# Reading an antibody interface on protoporphyrinogen oxidase

The surface covered by this antibody was a patch of loops bordered by helix and strand, where tyrosines and histidines lay among positively charged and aliphatic side chains. It belonged to a protoporphyrinogen oxidase from Gammaproteobacteria, and the binder was an Fv, a pair of heavy and light variable domains.

Target sequence: MKTLILFSTRDGQTREIASYLASELKELGIQTDVANVHRIEEPQWENYDRVVIGASIRYGHYHSAFQEFVKKHATRLNSMPSAFYSVNLVARKPEKRTPQTNSYARKFLMNSQWRPDRCAVIAGALALPTLSLV

Starting Fv: VH: QVQLVQSGAEVKKPGASVKVSCKGSGYTFTPYNIHWVRQAPGQRLEWIGEIDPLYDDTKYNQKFKGRVTLTVDISASTAYMELSSLRSEDTAVYYCARDGEDTEIRSLGIWGQGTLVTVSS VL: DVVMTQSPLSLPVTPGEPASISCRSSQSLAQGDADTFLNWYLQKPGQSPQLLIYGASNRDSGVPDRFSGSGSGTDFTLKISRVEAEDVGVYYCMQGLELPPTFGQGTKVEIK

In silico complex, binder last:
């Protein structure tokens, strides 16, 4: 059982969250690989039974490399258990801290072919929150 | 003290190239994009492009596509803009600018002192 | 390209009195109900531009509280509650949402 954790970050917080998730999964006996979505061409998908992708907002958009990756791999991502987490500063407002109430996360999910099984929105620029994949 | 320091004024002939440097200090270089903006005499500000130092990822104003190249040297905390095939209408002050602290907004929070590039025959 | 239109283009002021500058964009600068991508800059004579307001209404660090920004969608306003002599220069609005980012024409503020 092995989990792939991909991140797209501009200031390192999305990477820190990916590392935190990897550490927590390791404590549960789950193997993980962590990779930067901007530097990966084609994952060895057969090595993994689930995937987590985290992304942050810059200038009103998720990075184009993240969006292109999701578009290219949507069928594969939909064929396995998957989760998405979004990091942005608007989520510092409590009313914007869910996938349904955060405009960036909502818009991405509505326009994406990828249908992750779990979604979370995390406020940026703060200490790492407790993150639940369930 | 956060600052951007640019290279000195340049005088060039039409058809030449110019490369302007922009050295950042007083902050961690890679989390912030570097933007390039110019101001010709009596004209409004004009955005040229931006570079993400972490991923060496660029966006260009299509007006300059094919003539401009943005690069970074992370070890030196320095960004570069090279403009080729210079014309007299490229005479302007060229600025580098860094993202503001709210990096989710393209705010251009810190500006270099500007570099005058004069293109004359 | 998104067109940014400022009004007035020239604004003579008396120190101590309020001043107001308008900026209009050719399309909305809001991303749904999230951020608004409108910034204000001041270029003092002989200087580089400096950020005053980002996200329509947020003062940058160190900017005096006499400066305030407001507006949404396509219509934005910069206000100076009491103009001081050091406030002279050219004020620019800028949209940072769509590529290429674009600036207004500038509003020259000067002492009359």
């Amino acid at each position: 059982m092995k989990t792939l954790i991909l991140f797209s970050t501009r200031d390192g917080q999305t990477r820190e969250i990916a590392s935190y998730l990897a550490s927590e999964l390791k404590e549960l006996g789950i193997q993980t690989d962590v990779a930067n979505v901007h530097r990966i061409e084609e994952p060895q998908w057969e090595n993994y039974d689930r995937v987590v992708i985290g992304a942050s907002i810059r200038y009103g958009h998720y990075h184009s490399a993240f969006q292109e990756f999701v578009k290219k791999h949507a069928t594969r991502l939909n064929s396995m258990p998957s989760a998405f987490y979004s990091v942005n500063l608007v989520a510092r407002k409590p009313e914007k801290r869910t996938p349904q109430t955060n405009s960036y996360a909502r818009k991405f999910l509505m326009n994406s072919q990828w249908r992750p099984d779990r979604c979370a929105v995390i406020a940026g620029a703060l200490a790492l929150p407790t993150l639940s994949l369930v | 003290q956060v600052q951007l320091v640019q290279s000195g004024a340049e005088v060039k002939k039409p058809g030449a190239s110019v490369k302007v440097s922009c050295k950042g200090s007083g902050y961690t270089f890679t989390p912030y994009n570097i933007h390039w903006v110019r101001q010709a005499p009596g004209q409004r500000l004009e955005w040229i492009g931006e570079i993400d130092p972490l991923y060496d990822d660029t966006k260009y104003n299509q007006k300059f596509k094919g003539r401009v190249t943005l690069t970074v040297d992370i070890s030196a905390s320095t960004a570069y803009m090279e403009l080729s095939s210079l014309r007299s209408e490229d005479t302007a002050v060229y600025y580098c600018a860094r993202d503001g602290e709210d990096t989710e907004i393209r705010s251009l929070g810190i500006w270099g002192q500007g570099t005058l590039v004069t293109v004359s025959s | 390209d998104v067109v940014m239109t400022q009004s007035p283009l020239s604004l003579p002021v008396t120190p101590g009195e309020p001043a107001s500058i308008s900026c209009r964009s050719s399309q909305s600068l809001a991303q749904g109900d999230a951020d608004t991508f409108l910034n204000w800059y001041l270029q003092k004579p002989g200087q580089s531009p400096q950020l005053l307001i980002y996200g329509a209404s947020n003062r940058d660090s160190g900017v005096p509280d006499r400066f305030s920004g407001s507006g949404s969608g396509t219509d934005f306003t910069l206000k100076i509650s009491r103009v001081e002599a050091e406030d002279v220069g050219v004020y620019y609005c800028m949209q940072g949402l769509e590529l290429p980012p674009t600036f207004g024409q500038g509003t020259k503020v000067e002492i009359k």

All structures and binding effects described here were computed, and only experiments could confirm them. Residues are numbered sequentially along each chain, with no antibody numbering scheme, and the binder's are marked heavy or light.

In the starting model, the heavy chain's binding loops (CDRs) gathered around target Arg58 and Tyr59 and reached toward target Arg10 and His38. CDR-L1 lay against target Lys96, Ser103 and Tyr104. Each mutant was built on and compared with the baseline, meaning the best design up to that point.

## Light D33T + light L97Y

Light D33T + L97Y: probably a neutral pair of changes, by prediction. In CDR-L1, light Asp33 had made a salt bridge with target Lys96 and a hydrogen bond to Ser103, and threonine kept neither. In CDR-L3, light Tyr97 settled against target Gly60 and His61 and made a backbone hydrogen bond to His61, which leucine had only grazed. Gains and losses may have cancelled. The starting design remained the baseline.

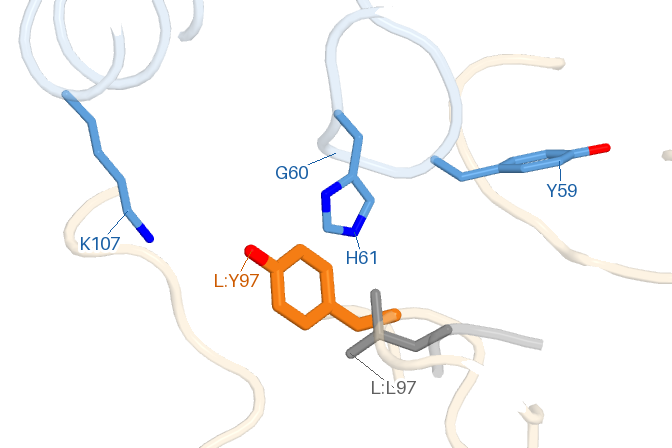
Light L97Y beside target Tyr59, Gly60 and His61, with the old side chain gray, the new one orange and the target's residues blue. Here and below, any dashes link polar atoms that lie close in one sampled model; the text goes by what most predictions agree on, which may be fewer bonds.

## Heavy D57E + light A34M

Carrying heavy D57E + light A34M, the Fv was predicted to bind far better than the baseline. In CDR-H2, heavy Asp57 had hardly reached target His63, whereas glutamate, one carbon longer, hydrogen-bonded to it. Light Ala34 had rested on target Tyr104, and the long, flexible methionine extended that contact to Val90, Lys96, Asn102 and Ser103. Extra reach plausibly helped at both sites, though their shares could not be separated. Both changes were carried forward.

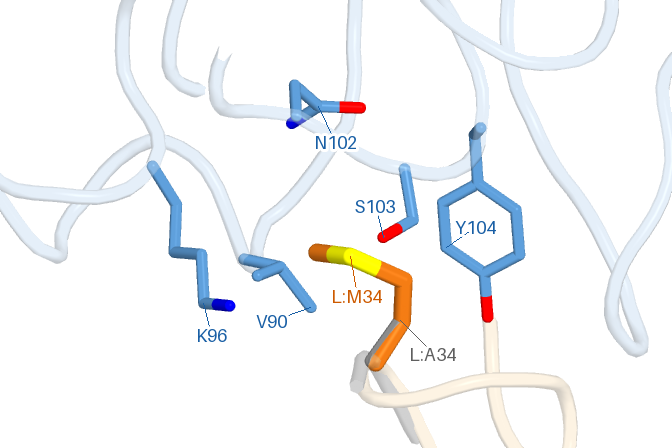
Light A34M among target Val90, Lys96, Asn102, Ser103 and Tyr104.

## Heavy Y55F + light G32R

Heavy Y55F + light G32R was likely a setback for predicted binding. Heavy Tyr55 had hydrogen-bonded to target Asn36 and the backbone of Thr9. Phenylalanine, which lacks the hydroxyl, lay against target Arg10 and His38 without either bond. Light Arg32 merely brushed target Ser103, where glycine had made no lasting contact. The missing hydroxyl offered a reasonable explanation, but a positive charge near the target's lysines may also have hurt. Neither change was kept.

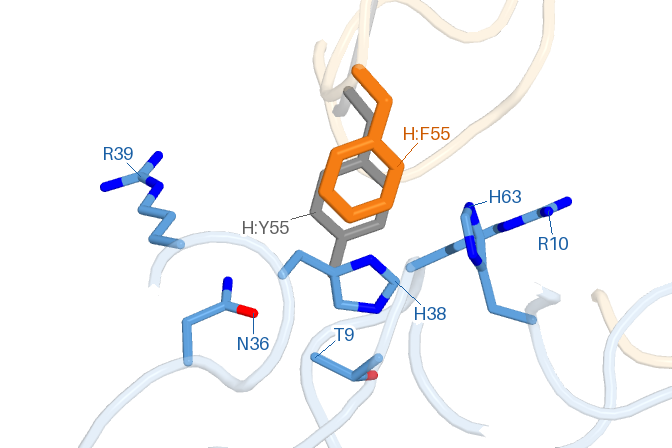
Heavy Y55F with target Thr9, Arg10, Asn36 and His38.

## Heavy N33W + heavy Y55H

The heavy N33W + Y55H mutant's modelled grip on the target was far looser than before. Heavy Asn33, in CDR-H1, had hydrogen-bonded to target Arg58 and Tyr59, while heavy Tyr55 had bonded to target Thr9 and Asn36. The mutant could not be placed reliably, so its contacts were unknown. Tryptophan may have crowded a small polar site, and histidine may have fallen short of tyrosine's partners. The baseline stood.

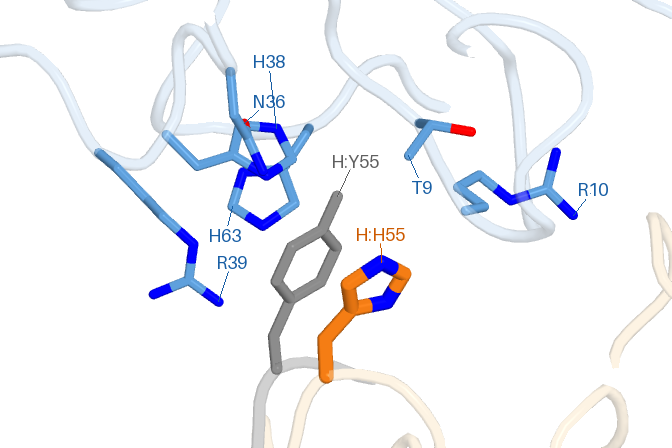
Heavy Y55H with target Thr9, Asn36, His38 and Arg39.

## Heavy D99A + light D35K

In the heavy D99A + light D35K mutant, predicted recognition of the target was far poorer than in the baseline. Each aspartate had touched and hydrogen-bonded to a target tyrosine: heavy Asp99, in CDR-H3, to Tyr59, and light Asp35 to Tyr104. No trustworthy arrangement emerged for the mutant. Neither replacement side chain can accept a hydrogen bond as a carboxylate does, so either could have been responsible. Both were dropped.

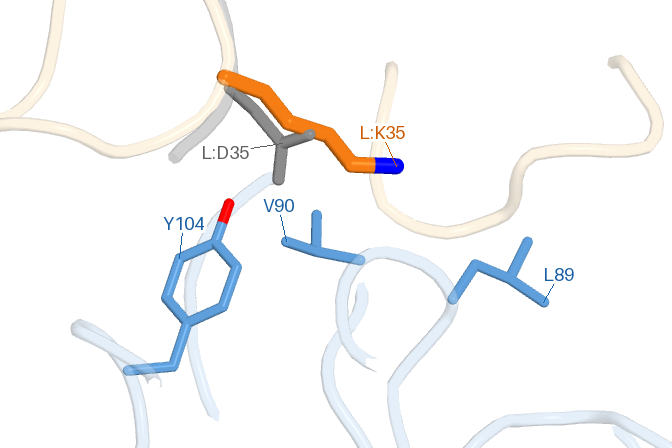
Light D35K, laid onto the earlier design's pose, with target Leu89, Val90 and Tyr104.

## Heavy I105A

Heavy I105A: probably a worse binder, according to the model. Isoleucine and alanine at this CDR-H3 position both only skimmed target Tyr59, and the contacts did not explain the result. The larger side chain may have supported the loop's shape. Isoleucine stayed.

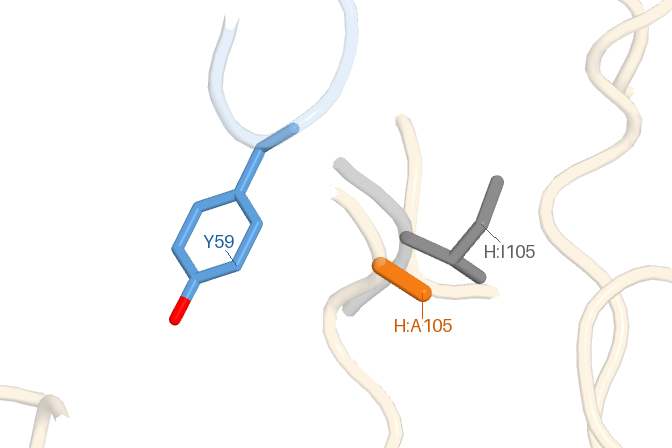
Heavy I105A beside target Tyr59.

## Light G32L

With light G32L, the Fv was expected to bind better than the baseline. Glycine had held no steady contact, while leucine lay across target Ser103, Tyr104 and Lys107. Neighboring light Asp33 also gained a backbone hydrogen bond to target Lys96. This lone change earned the credit, probably because leucine covered the tyrosine ring and the hydrocarbon stem of Lys107. It entered the baseline.

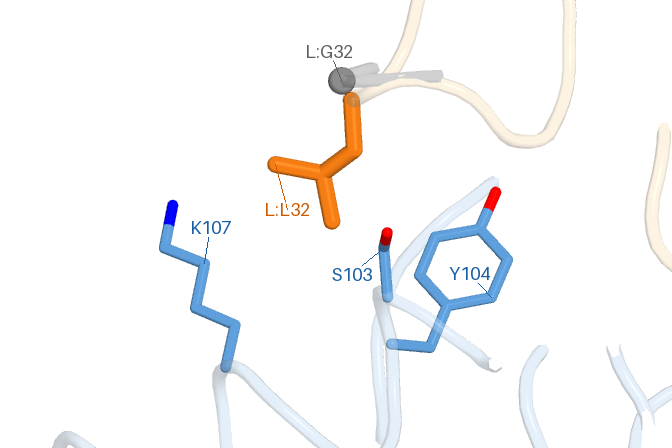
Light G32L with target Ser103, Tyr104 and Lys107.

## Heavy N33R

Heavy N33R was likely a large setback for computed binding. Asparagine had hydrogen-bonded to target Arg58 and Tyr59, and with arginine there was no dependable model of the complex. Charge repulsion from target Arg58 was possible, but excess bulk would fit both this mutant and the earlier tryptophan one. Asparagine was retained.

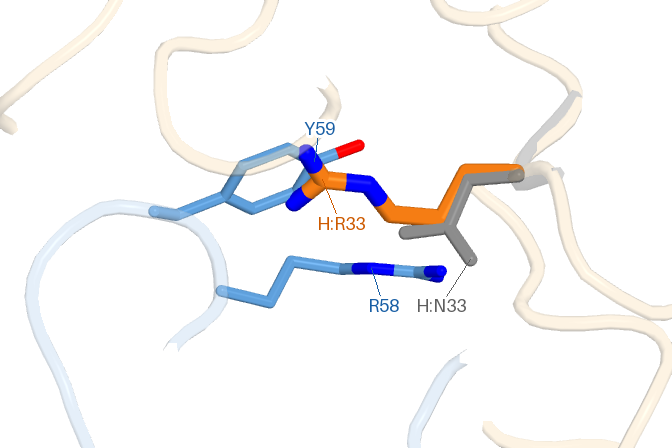
Heavy N33R, laid onto the earlier design's pose, with target Arg58 and Tyr59.

## Light L32I + light M34D

The light L32I + M34D mutant's predicted hold was looser than before. Light Ile32 kept leucine's contacts with target Ser103 and Tyr104 but missed Lys107. Light Asp34 exchanged methionine's broad footprint for a salt bridge with target Lys93, and light Gln31 lost its contacts with target Gly60 and Tyr104. The new charge pair apparently could not repay the lost packing. The baseline was unchanged.

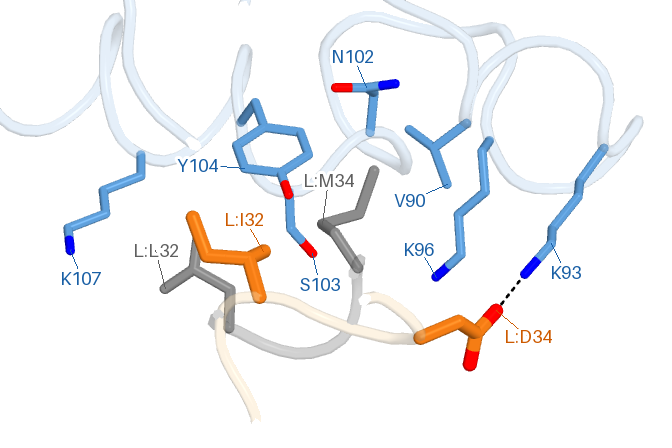
Light L32I + M34D with target Val90, Lys93, Lys96, Ser103, Tyr104 and Lys107.

## Heavy L54Y + light D35F

With heavy L54Y + light D35F, modelled recognition was poorer than in the baseline. Heavy Leu54 had made only glancing contacts, whereas tyrosine leaned on target Thr9 and hydrogen-bonded to Arg15. Next door, however, heavy Tyr55 lost its bond to target Asn36. Light Phe35 met target Val90 and Tyr104 but gave up aspartate's hydrogen bond to the latter. The new contacts may have cost more valuable existing ones. Neither change went forward.

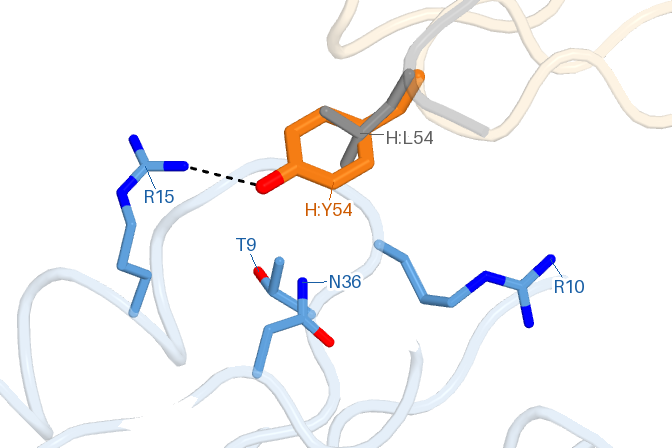
Heavy L54Y with target Thr9, Arg10, Arg15 and Asn36.

## Light L32V + light F37K

Light L32V + F37K: probably a far worse binder, by computation. The shorter light Val32 lost leucine's steady contact with target Ser103, Tyr104 and Lys107. Light Phe37 had rested against target Tyr59, which lysine scarcely touched. CDR-L1 thus lost nonpolar packing against both tyrosines, a plausible cause that could not be assigned to either change alone. Both were discarded.

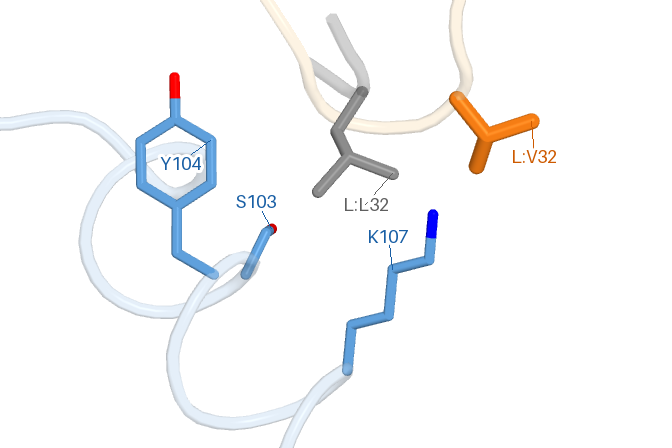
Light L32V with target Ser103, Tyr104 and Lys107.

## Light L32T

Carrying light L32T, the Fv was predicted to bind worse than the baseline. Where leucine had covered target Ser103, Tyr104 and Lys107, threonine just grazed Ser103. Like valine and isoleucine, threonine branches close to the backbone, and all three failed to reach Lys107. This suggested that the site suited bulk farther out along the side chain. Leucine stayed.

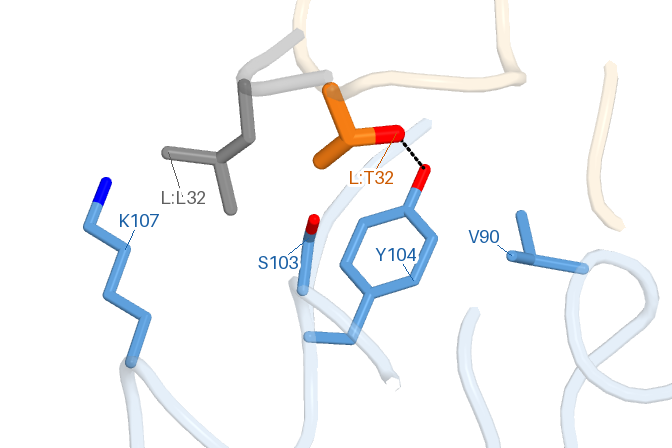
Light L32T with target Val90, Ser103, Tyr104 and Lys107.

## Heavy E104N + light F37K

Heavy E104N + light F37K was likely a major setback for predicted binding. Heavy Glu104 had nestled against target Ile57, Asn88 and Leu89, hydrogen-bonded to the backbone of Leu89 and Val90, and paired backbone to backbone with Tyr59. The shorter, neutral asparagine instead bonded to target Asn88 and touched Tyr104. Light Lys37 again lost phenylalanine's packing on target Tyr59, and the Fv shifted position. Since both mutants containing light F37K fared very badly, the cost of heavy E104N itself remained uncertain. The baseline stood.

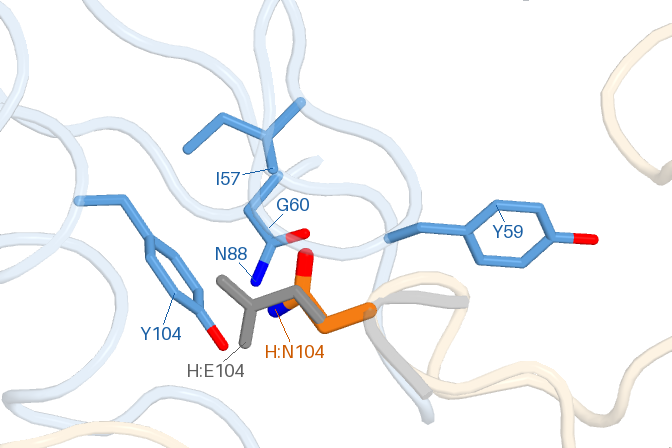
Heavy E104N, with the old binder laid onto the new pose, near target Ile57, Tyr59, Asn88 and Tyr104.

## Light L32Y + light D35N

The light L32Y + D35N mutant's computed grip was tighter than before. Light Tyr32 covered target Ser103, Tyr104 and Lys107 as leucine had, and light Asn35 preserved aspartate's hydrogen bond to target Tyr104, though not its packing. Light Gln31 gained a hydrogen bond to that same tyrosine, while heavy Thr103 lost one to target Asp11. A broader ring or the rearranged bonds may have helped, but neither change was tested alone. Both were carried forward.

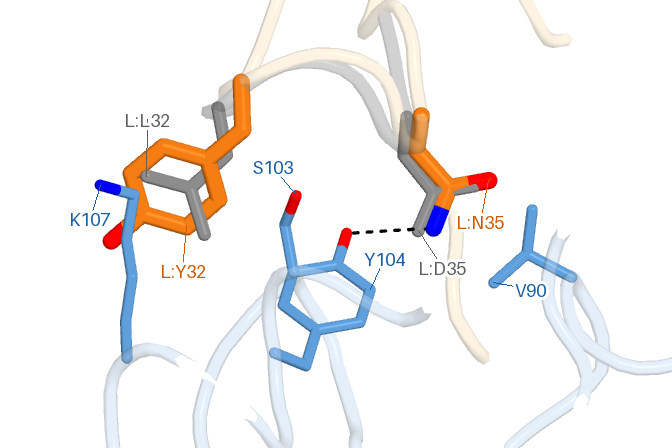
Light L32Y + D35N with target Val90, Ser103, Tyr104 and Lys107.

## Heavy D57E + light G32Y + light A34M + light D35N

That last mutant was the best design overall. It differed from the start by these four changes and was predicted to bind far better, with a confidently modelled interface.

Final Fv: VH: QVQLVQSGAEVKKPGASVKVSCKGSGYTFTPYNIHWVRQAPGQRLEWIGEIDPLYDETKYNQKFKGRVTLTVDISASTAYMELSSLRSEDTAVYYCARDGEDTEIRSLGIWGQGTLVTVSS VL: DVVMTQSPLSLPVTPGEPASISCRSSQSLAQYDMNTFLNWYLQKPGQSPQLLIYGASNRDSGVPDRFSGSGSGTDFTLKISRVEAEDVGVYYCMQGLELPPTFGQGTKVEIK

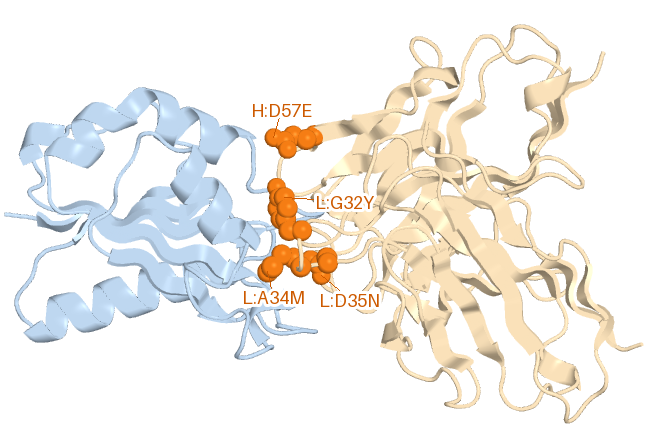
The whole final complex, with the target pale blue, the binder pale orange and the side chains that differ from the start as orange spheres.

## What this target wanted from a binder

Around target Arg58 and Tyr59, the predictions favored keeping compact hydrogen-bonding side chains at heavy Asn33 and Asp99, an aromatic ring at light Phe37, and the long reach of heavy Glu104 toward the target backbone at Leu89. Heavy Ile105 was preferred to alanine despite little direct contact. In CDR-H2, the favored designs kept the hydroxyl of heavy Tyr55 and reached target His63 with heavy Glu57. Of these positions, only heavy 33 and 105 were tested singly.

Around target Tyr104, the predictions favored fuller coverage by CDR-L1: leucine or tyrosine at light 32 and, on the evidence of paired changes, methionine at light 34 and a small hydrogen-bonding aspartate or asparagine at light 35.

They disfavored bulky residues at heavy 33 and short or early-branching ones at light 32. Mutants that put lysine or arginine against this already basic surface also fared poorly, as did those that bought a new peripheral contact at the expense of established ones around the two target tyrosines.